We begin with a nanobody of 116 residues, set against an endonuclease/exonuclease/phosphatase family protein from Bacteroides, possibly just one domain of it.

Target: MKNGDFGLSETPDSIGKKGWDAACERIVTWAVLKDKVSGREIAAFNTHFDHVGKVARRESAVLILEKIKQMAGDLPVIVIGDFNGTVDSEPVTVLTEGGMKNACVTAKVAYGPTWSFHDFGRIPVEKRRLIDFIFIKGAVEVERYRTIDDKPDNGYLSDHVPVMAILKL

Starting nanobody: EVQLVESGGGLVQAGGSLRLFCAASGFTVSGRVFAWLRQAPGKRREWVALISRAGRTFYADSVKDRFTISRDNAKNTVSLQMNSLKPEDTAIYFCARYNDNRADLWGQGTQVTVSS

Backbone model:
Amino acid sequence: MKNGDFGLSETPDSIGKKGWDAACERIVTWAVLKDKVSGREIAAFNTHFDHVGKVARRESAVLILEKIKQMAGDLPVIVIGDFNGTVDSEPVTVLTEGGMKNACVTAKVAYGPTWSFHDFGRIPVEKRRLIDFIFIKGAVEVERYRTIDDKPDNGYLSDHVPVMAILKL
Amino acid sequence: EVQLVESGGGLVQAGGSLRLFCAASGFTVSGRVFAWLRQAPGKRREWVALISRAGRTFYADSVKDRFTISRDNAKNTVSLQMNSLKPEDTAIYFCARYNDNRADLWGQGTQVTVSS
Repeated sequence: MKNGDFGLSETPDSIGKKGWDAACERIVTWAVLKDKVSGREIAAFNTHFDHVGKVARRESAVLILEKIKQMAGDLPVIVIGDFNGTVDSEPVTVLTEGGMKNACVTAKVAYGPTWSFHDFGRIPVEKRRLIDFIFIKGAVEVERYRTIDDKPDNGYLSDHVPVMAILKL
Repeated sequence: EVQLVESGGGLVQAGGSLRLFCAASGFTVSGRVFAWLRQAPGKRREWVALISRAGRTFYADSVKDRFTISRDNAKNTVSLQMNSLKPEDTAIYFCARYNDNRADLWGQGTQVTVSS
């Protein structure tokens, strides 16, 4: 099974470097996964885009599309993470214009809130934003999409709620 | 023979409201992704609002809480309610249908002008 990582920077092979105008060092981790039922392979990419650098977020999306081309071939692709941008933001539009479907837009059925970031509940509901996404490419469909706002009794597990997609290959 | 036709544009004073309509012909709006975009003079076309396949709505920060996108299956239209209009909302507004990740059908646009 193939896997690896690369930096979100001008020099992706050099891990631990801040890219462009980023405040933090950011990476992508990736793996080719095998569906145990069908035997089909999927290339999965996981990342967290920089929260400060607008150029870094845009260029990170461009780099991911380039790496998908190089590493995934004809495999179905999933890119997931915190993109620190909304549906209309540049990093998201770069990915969709580069041929990826946004699961929260294309899903046949969707459940849960229309936001993901809540800052441990400090942000009023009407000001909360969706900045976590699942993107797919290839012959796959998004059957169901959900943001999961269940929490244990009086606590939050994170300052984000999880996002989930059920895909049909 | 499929098409989208926008209507409802016009001149309105700042602070006023306007409702845009996007009428579909040759196909049904149900279960389809639509967006409103706008283009001001000298600026790039920018995304304003989107209604997902499942009926979820998303908005650009500049219009959030002021604009509402909706889909009316009975009338076969998509609409944009625009409240608390500002001069910077002045633009040609376009309705688009999205297939997968790309707009595959555009209307001709309708002008909205917000005077100060």

Every structure and outcome here is a computed prediction, with no binding experiment behind it. Numbering runs sequentially along each chain, without an antibody scheme.

The nanobody leans mainly on CDR2. Its Leu50 and Ser52, with Val33 from CDR1, gather around the target's helical Val105, and its Arg53 makes a backbone-to-backbone hydrogen bond with that valine. Binder Ala54 and Arg56 lie along the neighbouring strand and loop, while Phe58 rests on target Val87, Cys104 and Leu130. CDR3 reaches target Thr96 and Lys101, and the framework's Asp61 pairs with target Arg129.

This is our first working design. Each step mutates the working design, the best nanobody so far, and is compared with it.

## Step 1: S52F

Adding S52F to the binder should make binding much weaker. The small serine sits against target Val105, and with phenylalanine there, no reliable pose emerges. The ring probably crowds a tight spot, so we keep serine.

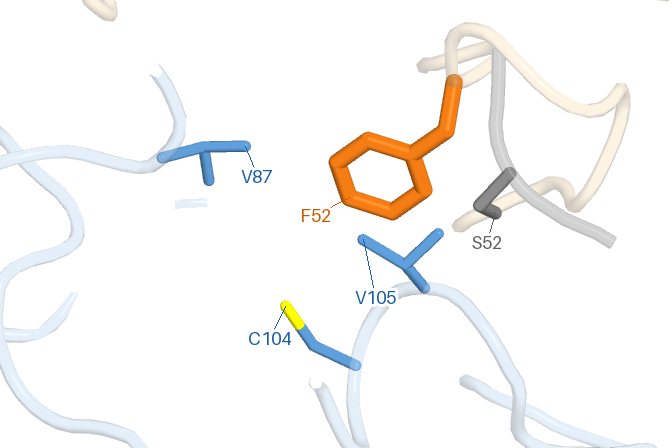
S52F beside target Val87, Cys104 and Val105, with the old side chain gray, the new one orange and target residues blue. These views use one predicted model apiece and draw its polar contacts as dashes; the text follows the consensus of the predictions, so the two can differ.

## Step 2: R56S

The predicted consequence of R56S is strengthened binding. Arginine lies on target Ala110 and Thr114 and hydrogen-bonds to the backbone from Tyr111 to Pro113. Serine gives up those bonds and only grazes the surface, while binder Phe58 picks up target Thr114. Perhaps holding a flexible, charged side chain here costs more than its bonds repay. R56S enters the working design.

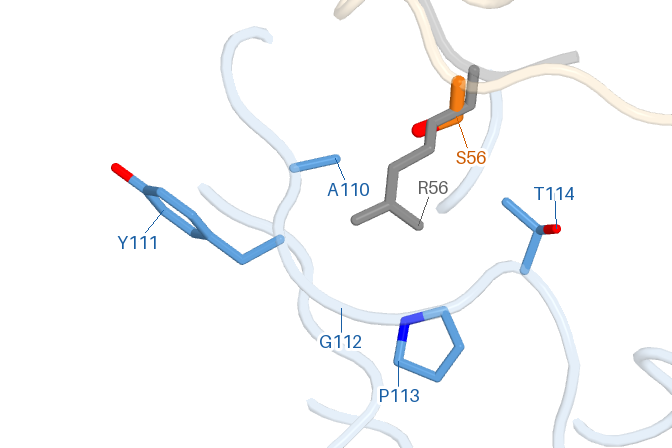
R56S beside the target stretch from Ala110 to Thr114.

## Step 3: A54L+F58N

With A54L+F58N, the binder is likely far looser than the working design. Leucine adds bulk against target Val109 and Ala110, and asparagine puts a polar group on the largely hydrophobic patch under binder Phe58. No dependable pose results, and either mutation could be responsible. We drop both.

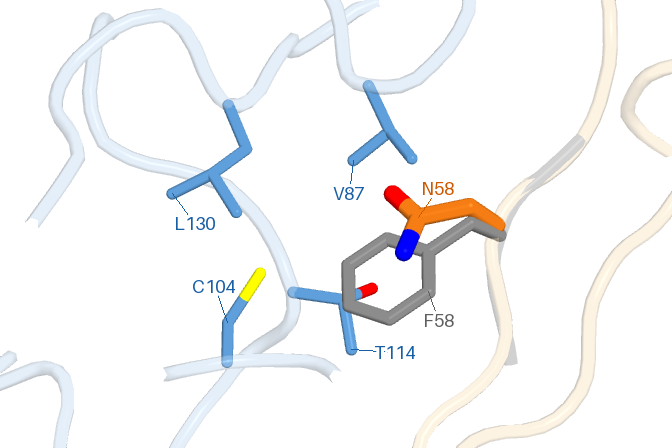
F58N overlaid on the earlier pose, near target Val87, Cys104, Thr114 and Leu130.

## Step 4: T57L+F58Y+D100I

The T57L+F58Y+D100I change seems, in the model, to hurt badly. Binder Thr57 only brushes target Thr114, but tyrosine brings a hydroxyl to the Phe58 patch, and isoleucine cannot make Asp100's salt bridge to target Lys101. The binder's placement becomes uncertain, we cannot separate the causes, and nothing is kept.

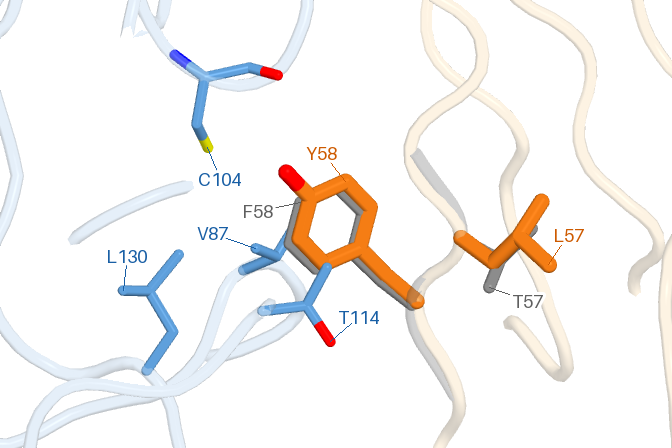
F58Y and T57L overlaid on the earlier pose, near target Val87, Cys104, Thr114 and Leu130.

## Step 5: N101H+R102N

The thing to know about N101H+R102N is that it is predicted to weaken the interaction greatly. Binder Asn101 and Arg102 hydrogen-bond to the backbone of target Thr96 and Glu97, respectively. Replacing both leaves no trustworthy pose, perhaps because CDR3 loses its hold on that helix. The working design stands.

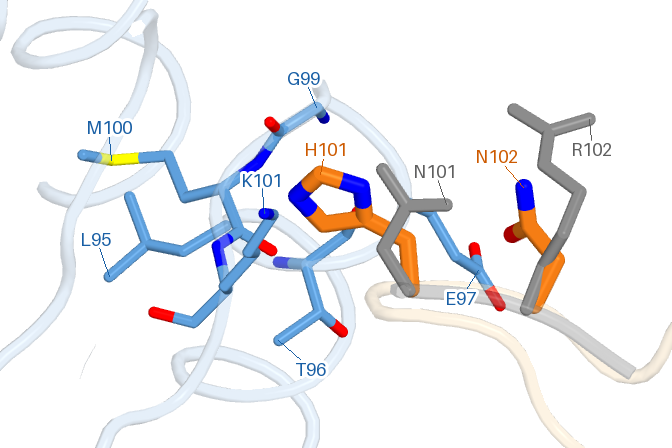
N101H and R102N overlaid on the earlier pose, near target Thr96, Glu97, Gly99 and Met100.

## Step 6: A54S

Set A54S against the working design, and predicted binding is much weaker. Serine still touches target Val109 but loses Ala110. Farther off, binder Asn101 shifts its backbone hydrogen bond from target Thr96 to Met100. One added hydroxyl is costly, which suggests that this strand suits a small, nonpolar neighbour. Alanine stays.

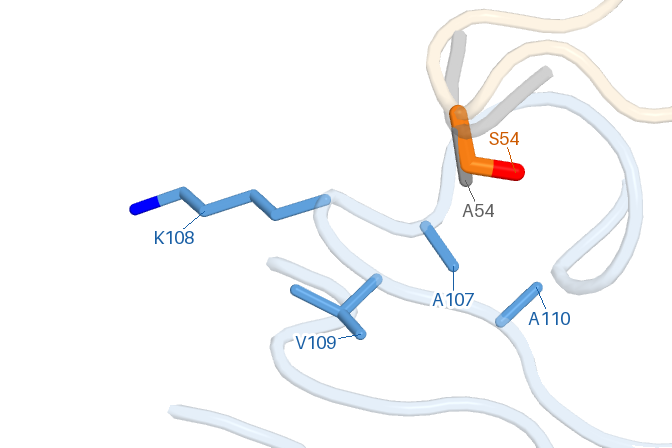
A54S beside target Ala107, Lys108, Val109 and Ala110.

## Step 7: V33L+A54M+D100M

Adding V33L+A54M+D100M should weaken binding sharply. The mutations enlarge the side chains facing target Val105 and the Val109 strand, and remove the charge facing target Lys101. The model cannot place this binder convincingly. Crowding is plausible, though we cannot say where, and we discard the set.

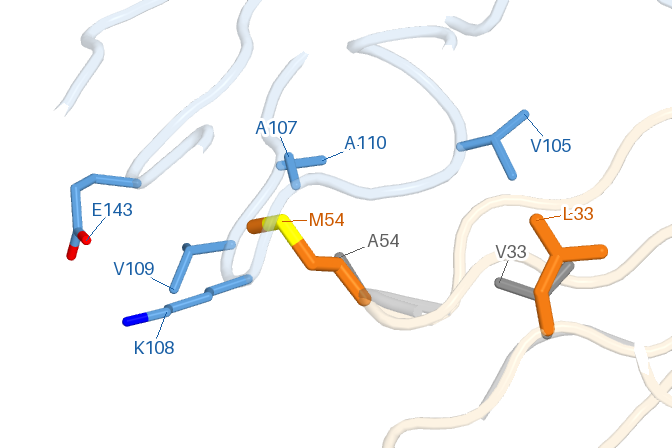
A54M and V33L overlaid on the earlier pose, near target Val105, Val109 and Ala110.

## Step 8: A54P+R102T

For A54P+R102T, the computed consequence is greatly weakened binding. Proline keeps alanine's contacts and adds target Ala107, while threonine loses arginine's bond to the target Glu97 backbone. Binder Asn101 again trades target Thr96 for Met100. Proline may strain CDR2, or the changes in CDR3 may matter more. Neither mutation stays.

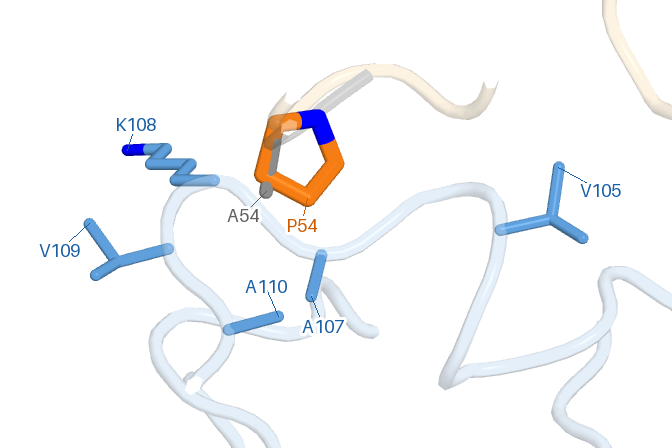
A54P beside target Ala107, Val109 and Ala110.

## Step 9: N101H

N101H likely leaves the binder much looser than the working design. Asparagine nestles against target Thr96 and Gly99, and histidine yields no settled pose. So in this background, this half of step 5 is enough to do the damage, possibly because the loop as it stands cannot seat the ring. We keep asparagine.

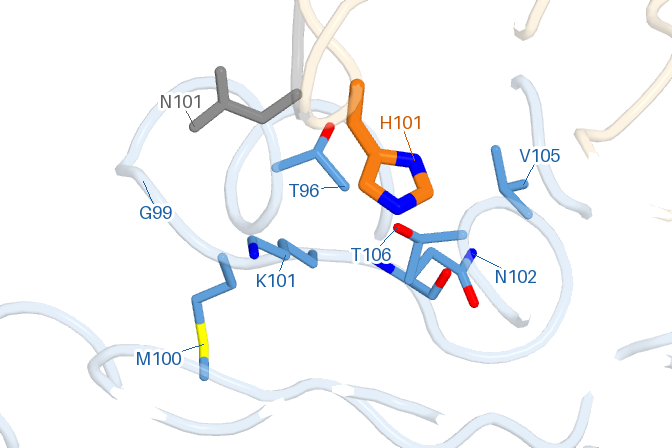
N101H overlaid on the earlier pose, near target Thr96, Gly99, Met100 and Lys101.

## Step 10: T57P+A103F

The T57P+A103F change seems to help predicted binding. Proline, like threonine, just skims target Thr114, and binder position 103 has no lasting target contact before or after. Elsewhere, binder Tyr98 gains target Val105, and Asn101 loses its bond to the target Thr96 backbone. The mutated residues' own contacts don't explain the gain, so an effect on loop shape is only a guess. Both join the working design.

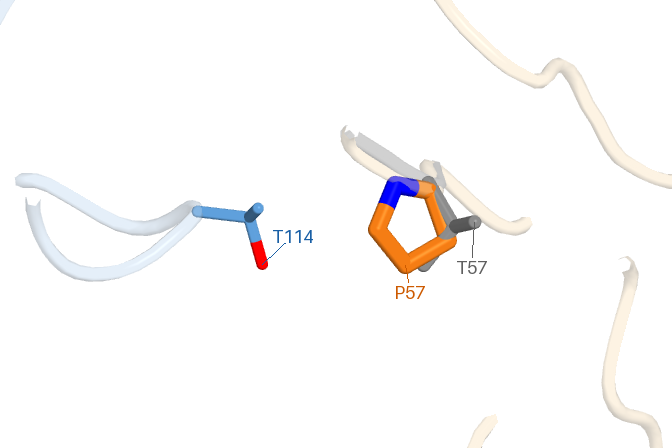
T57P beside target Thr114.

## Step 11: S52A

What to know about S52A is that it should leave the interaction about the same. Alanine sits against target Val105 just as serine does. Taken with step 1, this suggests that small size matters more here than the hydroxyl. With no clear gain, serine remains.

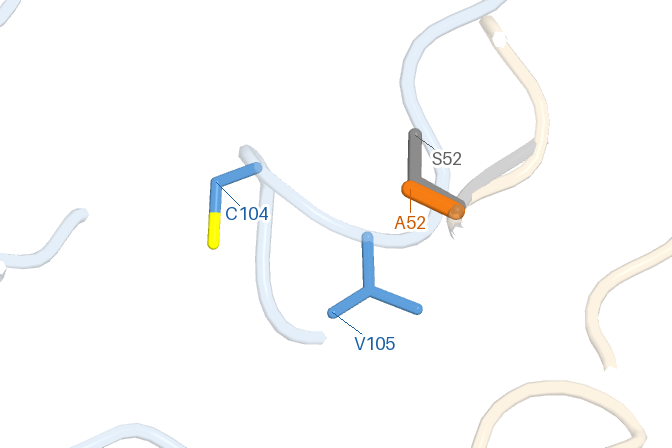
S52A beside target Cys104 and Val105.

## Step 12: F58L

F58L versus the working design: much weaker, by prediction. Phenylalanine spans target Val87, Cys104, Thr114 and Leu130, whereas leucine reaches only Val87. Binder Asn101 gains target Gly99, evidently without making up for it. Being hydrophobic seems insufficient, since this patch appears to need the breadth of the ring. We keep Phe58.

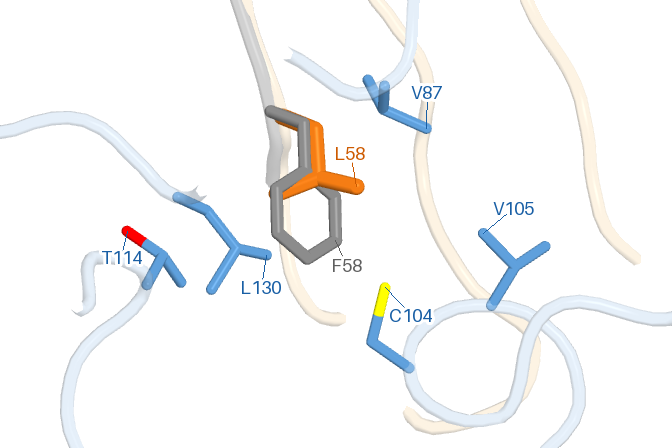
F58L beside target Val87, Cys104, Thr114 and Leu130.

## Step 13: S52G+Y98F+D100Y

Adding S52G+Y98F+D100Y should loosen binding considerably. Glycine scarcely reaches target Val105, and Phe98 loses the contact tyrosine had with it. Binder Tyr100 still lies on target Lys101, but without aspartate's salt bridge or its hydrogen bond to target Thr106. Binder Asn101 also slips off target Thr96. The losses are too widespread to blame on one mutation, and we keep none.

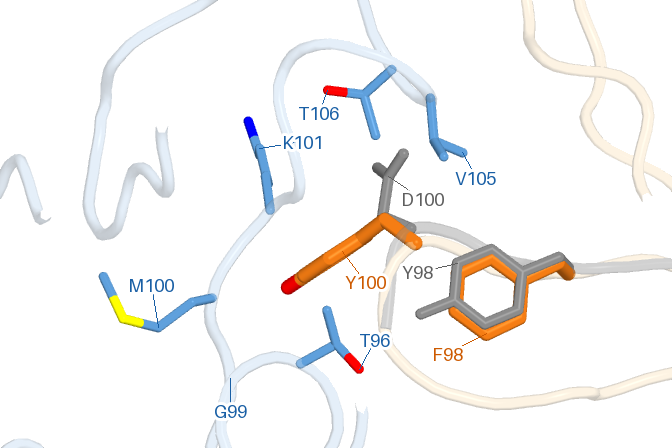
D100Y and Y98F near target Thr96, Lys101, Val105 and Thr106.

## Step 14: R53M+F58Y+N101Y

The expected consequence of R53M+F58Y+N101Y is severely weakened binding. Methionine removes a positive charge near target Lys108, which might seem welcome. But the tyrosines add a hydroxyl by target Val87 and bulk by target Thr96. No convincing pose remains to show which matters, and the working design is unchanged.

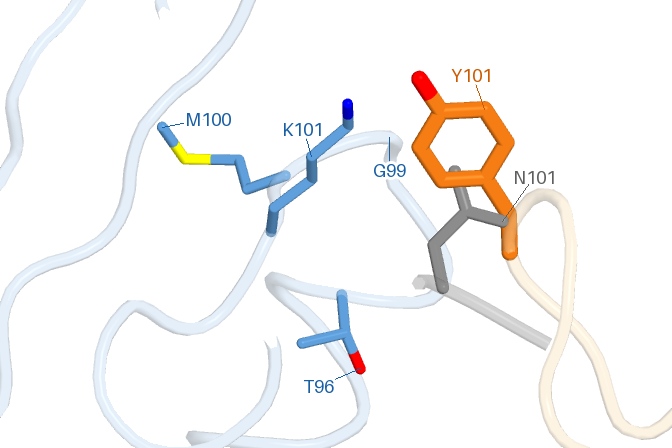
N101Y overlaid on the earlier pose, near target Thr96, Gly99, Met100 and Lys101.

## Step 15: A54T+F58I

A54T+F58I likely makes a far looser binder than the working design. Threonine brings a branch and a hydroxyl to target Val109 and Ala110, and isoleucine takes the ring away from target Cys104 and Leu130. The pose becomes unreliable. Steps 6 and 12 make both mutations suspect, and we drop both.

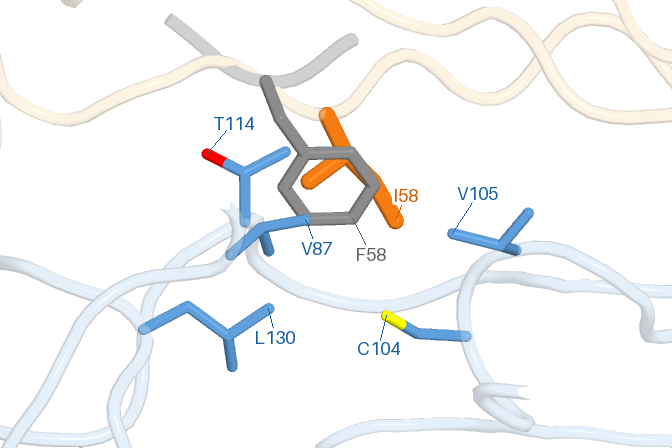
F58I beside target Val87, Cys104, Thr114 and Leu130.

## Step 16: S56W+N101H+R102N

The S56W+N101H+R102N change seems to help in the model. Where serine hardly touched, tryptophan covers the target from Ala110 to Thr114 and reaches Tyr145 and Thr147. Binder His101 hydrogen-bonds to the backbone of target Thr96 and Met100, while position 102 stays out of steady contact. In exchange, binder Phe58 loses target Thr114, and Asp100 loses its salt bridge.

Recall that the same CDR3 pair fared badly in step 5. The broad, uncharged tryptophan is a tempting explanation, but T57P+A103F has also arrived since then, so we cannot isolate the credit. All three mutations enter the working design.

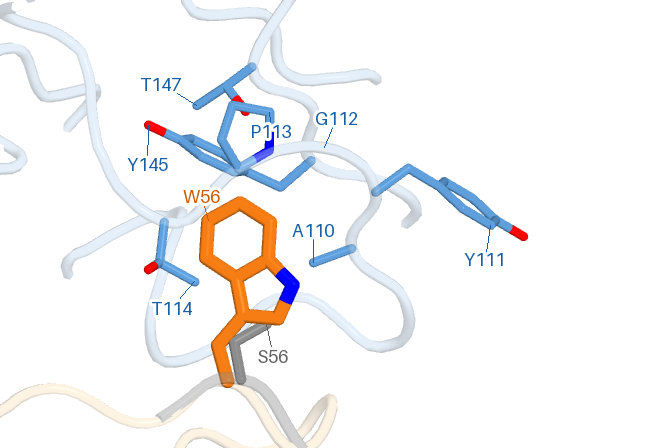
S56W beside target Ala110 to Thr114, Tyr145 and Thr147.

## Step 17: S52W+Y98F

The thing about S52W+Y98F is that it should weaken the interaction substantially. Binder Trp52 adds target Cys104 and Leu130 to its Val105 contact, but Phe58 loses target Cys104, and Trp56 loses target Pro113 and Thr147. Binder Phe98 stays on target Val105 without tyrosine's hydrogen bond to target Thr96. Bulk at 52 may displace its neighbours, though the missing hydroxyl could matter too. We keep neither.

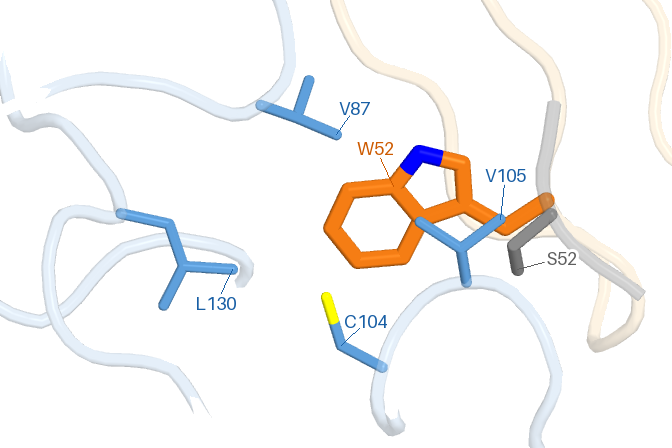
S52W beside target Val87, Cys104, Val105 and Leu130.

## Step 18: R53Y+Y98I

Compare R53Y+Y98I with the working design, and modelled binding is far weaker. Binder Tyr53 preserves arginine's backbone bond and packing, without the like charge near target Lys108. Ile98, however, lets go of target Thr96 and Val105. Binder Asp100 regains its salt bridge but loses target Thr106, His101 loses its bond to target Thr96, and Trp56 loses target Thr147. This points toward position 98 without proving it, and both mutations are dropped.

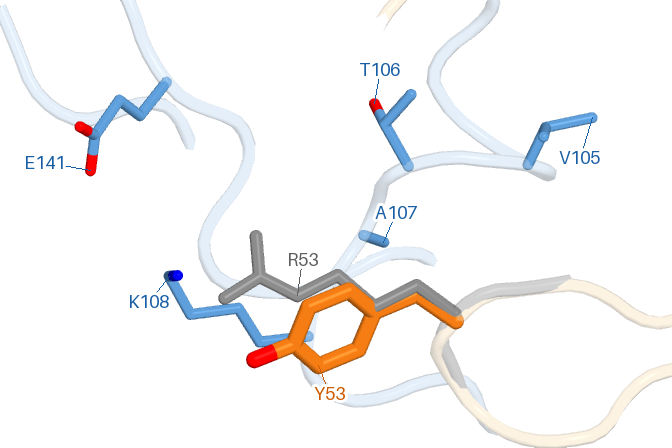
R53Y beside target Val105, Thr106, Ala107 and Lys108.

## What this target wants

The best design overall comes from step 16 and carries R56W+T57P+N101H+R102N+A103F relative to the start. It is predicted to bind far better, with a confidently modelled interface.

Final nanobody: EVQLVESGGGLVQAGGSLRLFCAASGFTVSGRVFAWLRQAPGKRREWVALISRAGWPFYADSVKDRFTISRDNAKNTVSLQMNSLKPEDTAIYFCARYNDHNFDLWGQGTQVTVSS

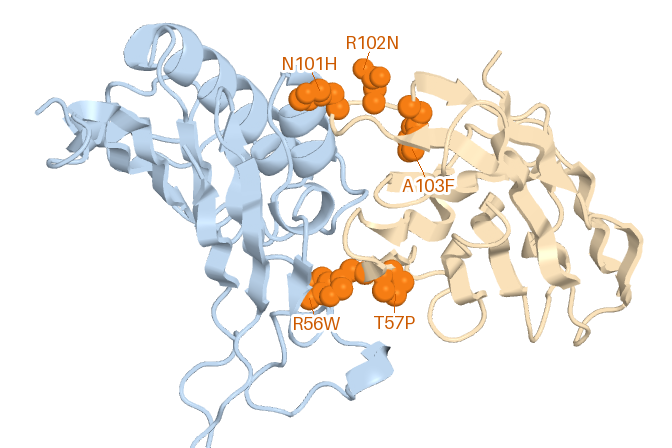
The whole final complex, with the target pale blue, the binder pale orange and side chains that differ from the start as orange spheres.

The predictions favor a close fit around target Val105, made by binder Val33, Leu50, the backbone of Arg53, and serine or alanine at 52. They favor alanine at 54 against the target strand, and phenylalanine at 58 across target Val87, Cys104 and Leu130. At 56, serine beats arginine, and the best design uses a broad tryptophan reaching target Tyr145 and Thr147.

In CDR3, the favored design has polar groups that can hydrogen-bond: Tyr98 to target Thr96, Asp100 to target Thr106, and His101 to the target backbone, although histidine succeeds only alongside other mutations. At the rim, binder Asp61 keeps its salt bridge to target Arg129.

The predictions argue against bulk at 52, against replacing Ala54 or Phe58, and, less directly, against replacing Tyr98. They also caution against judging by new contacts alone, since a side chain that touches more of this target can come with losses among its neighbours.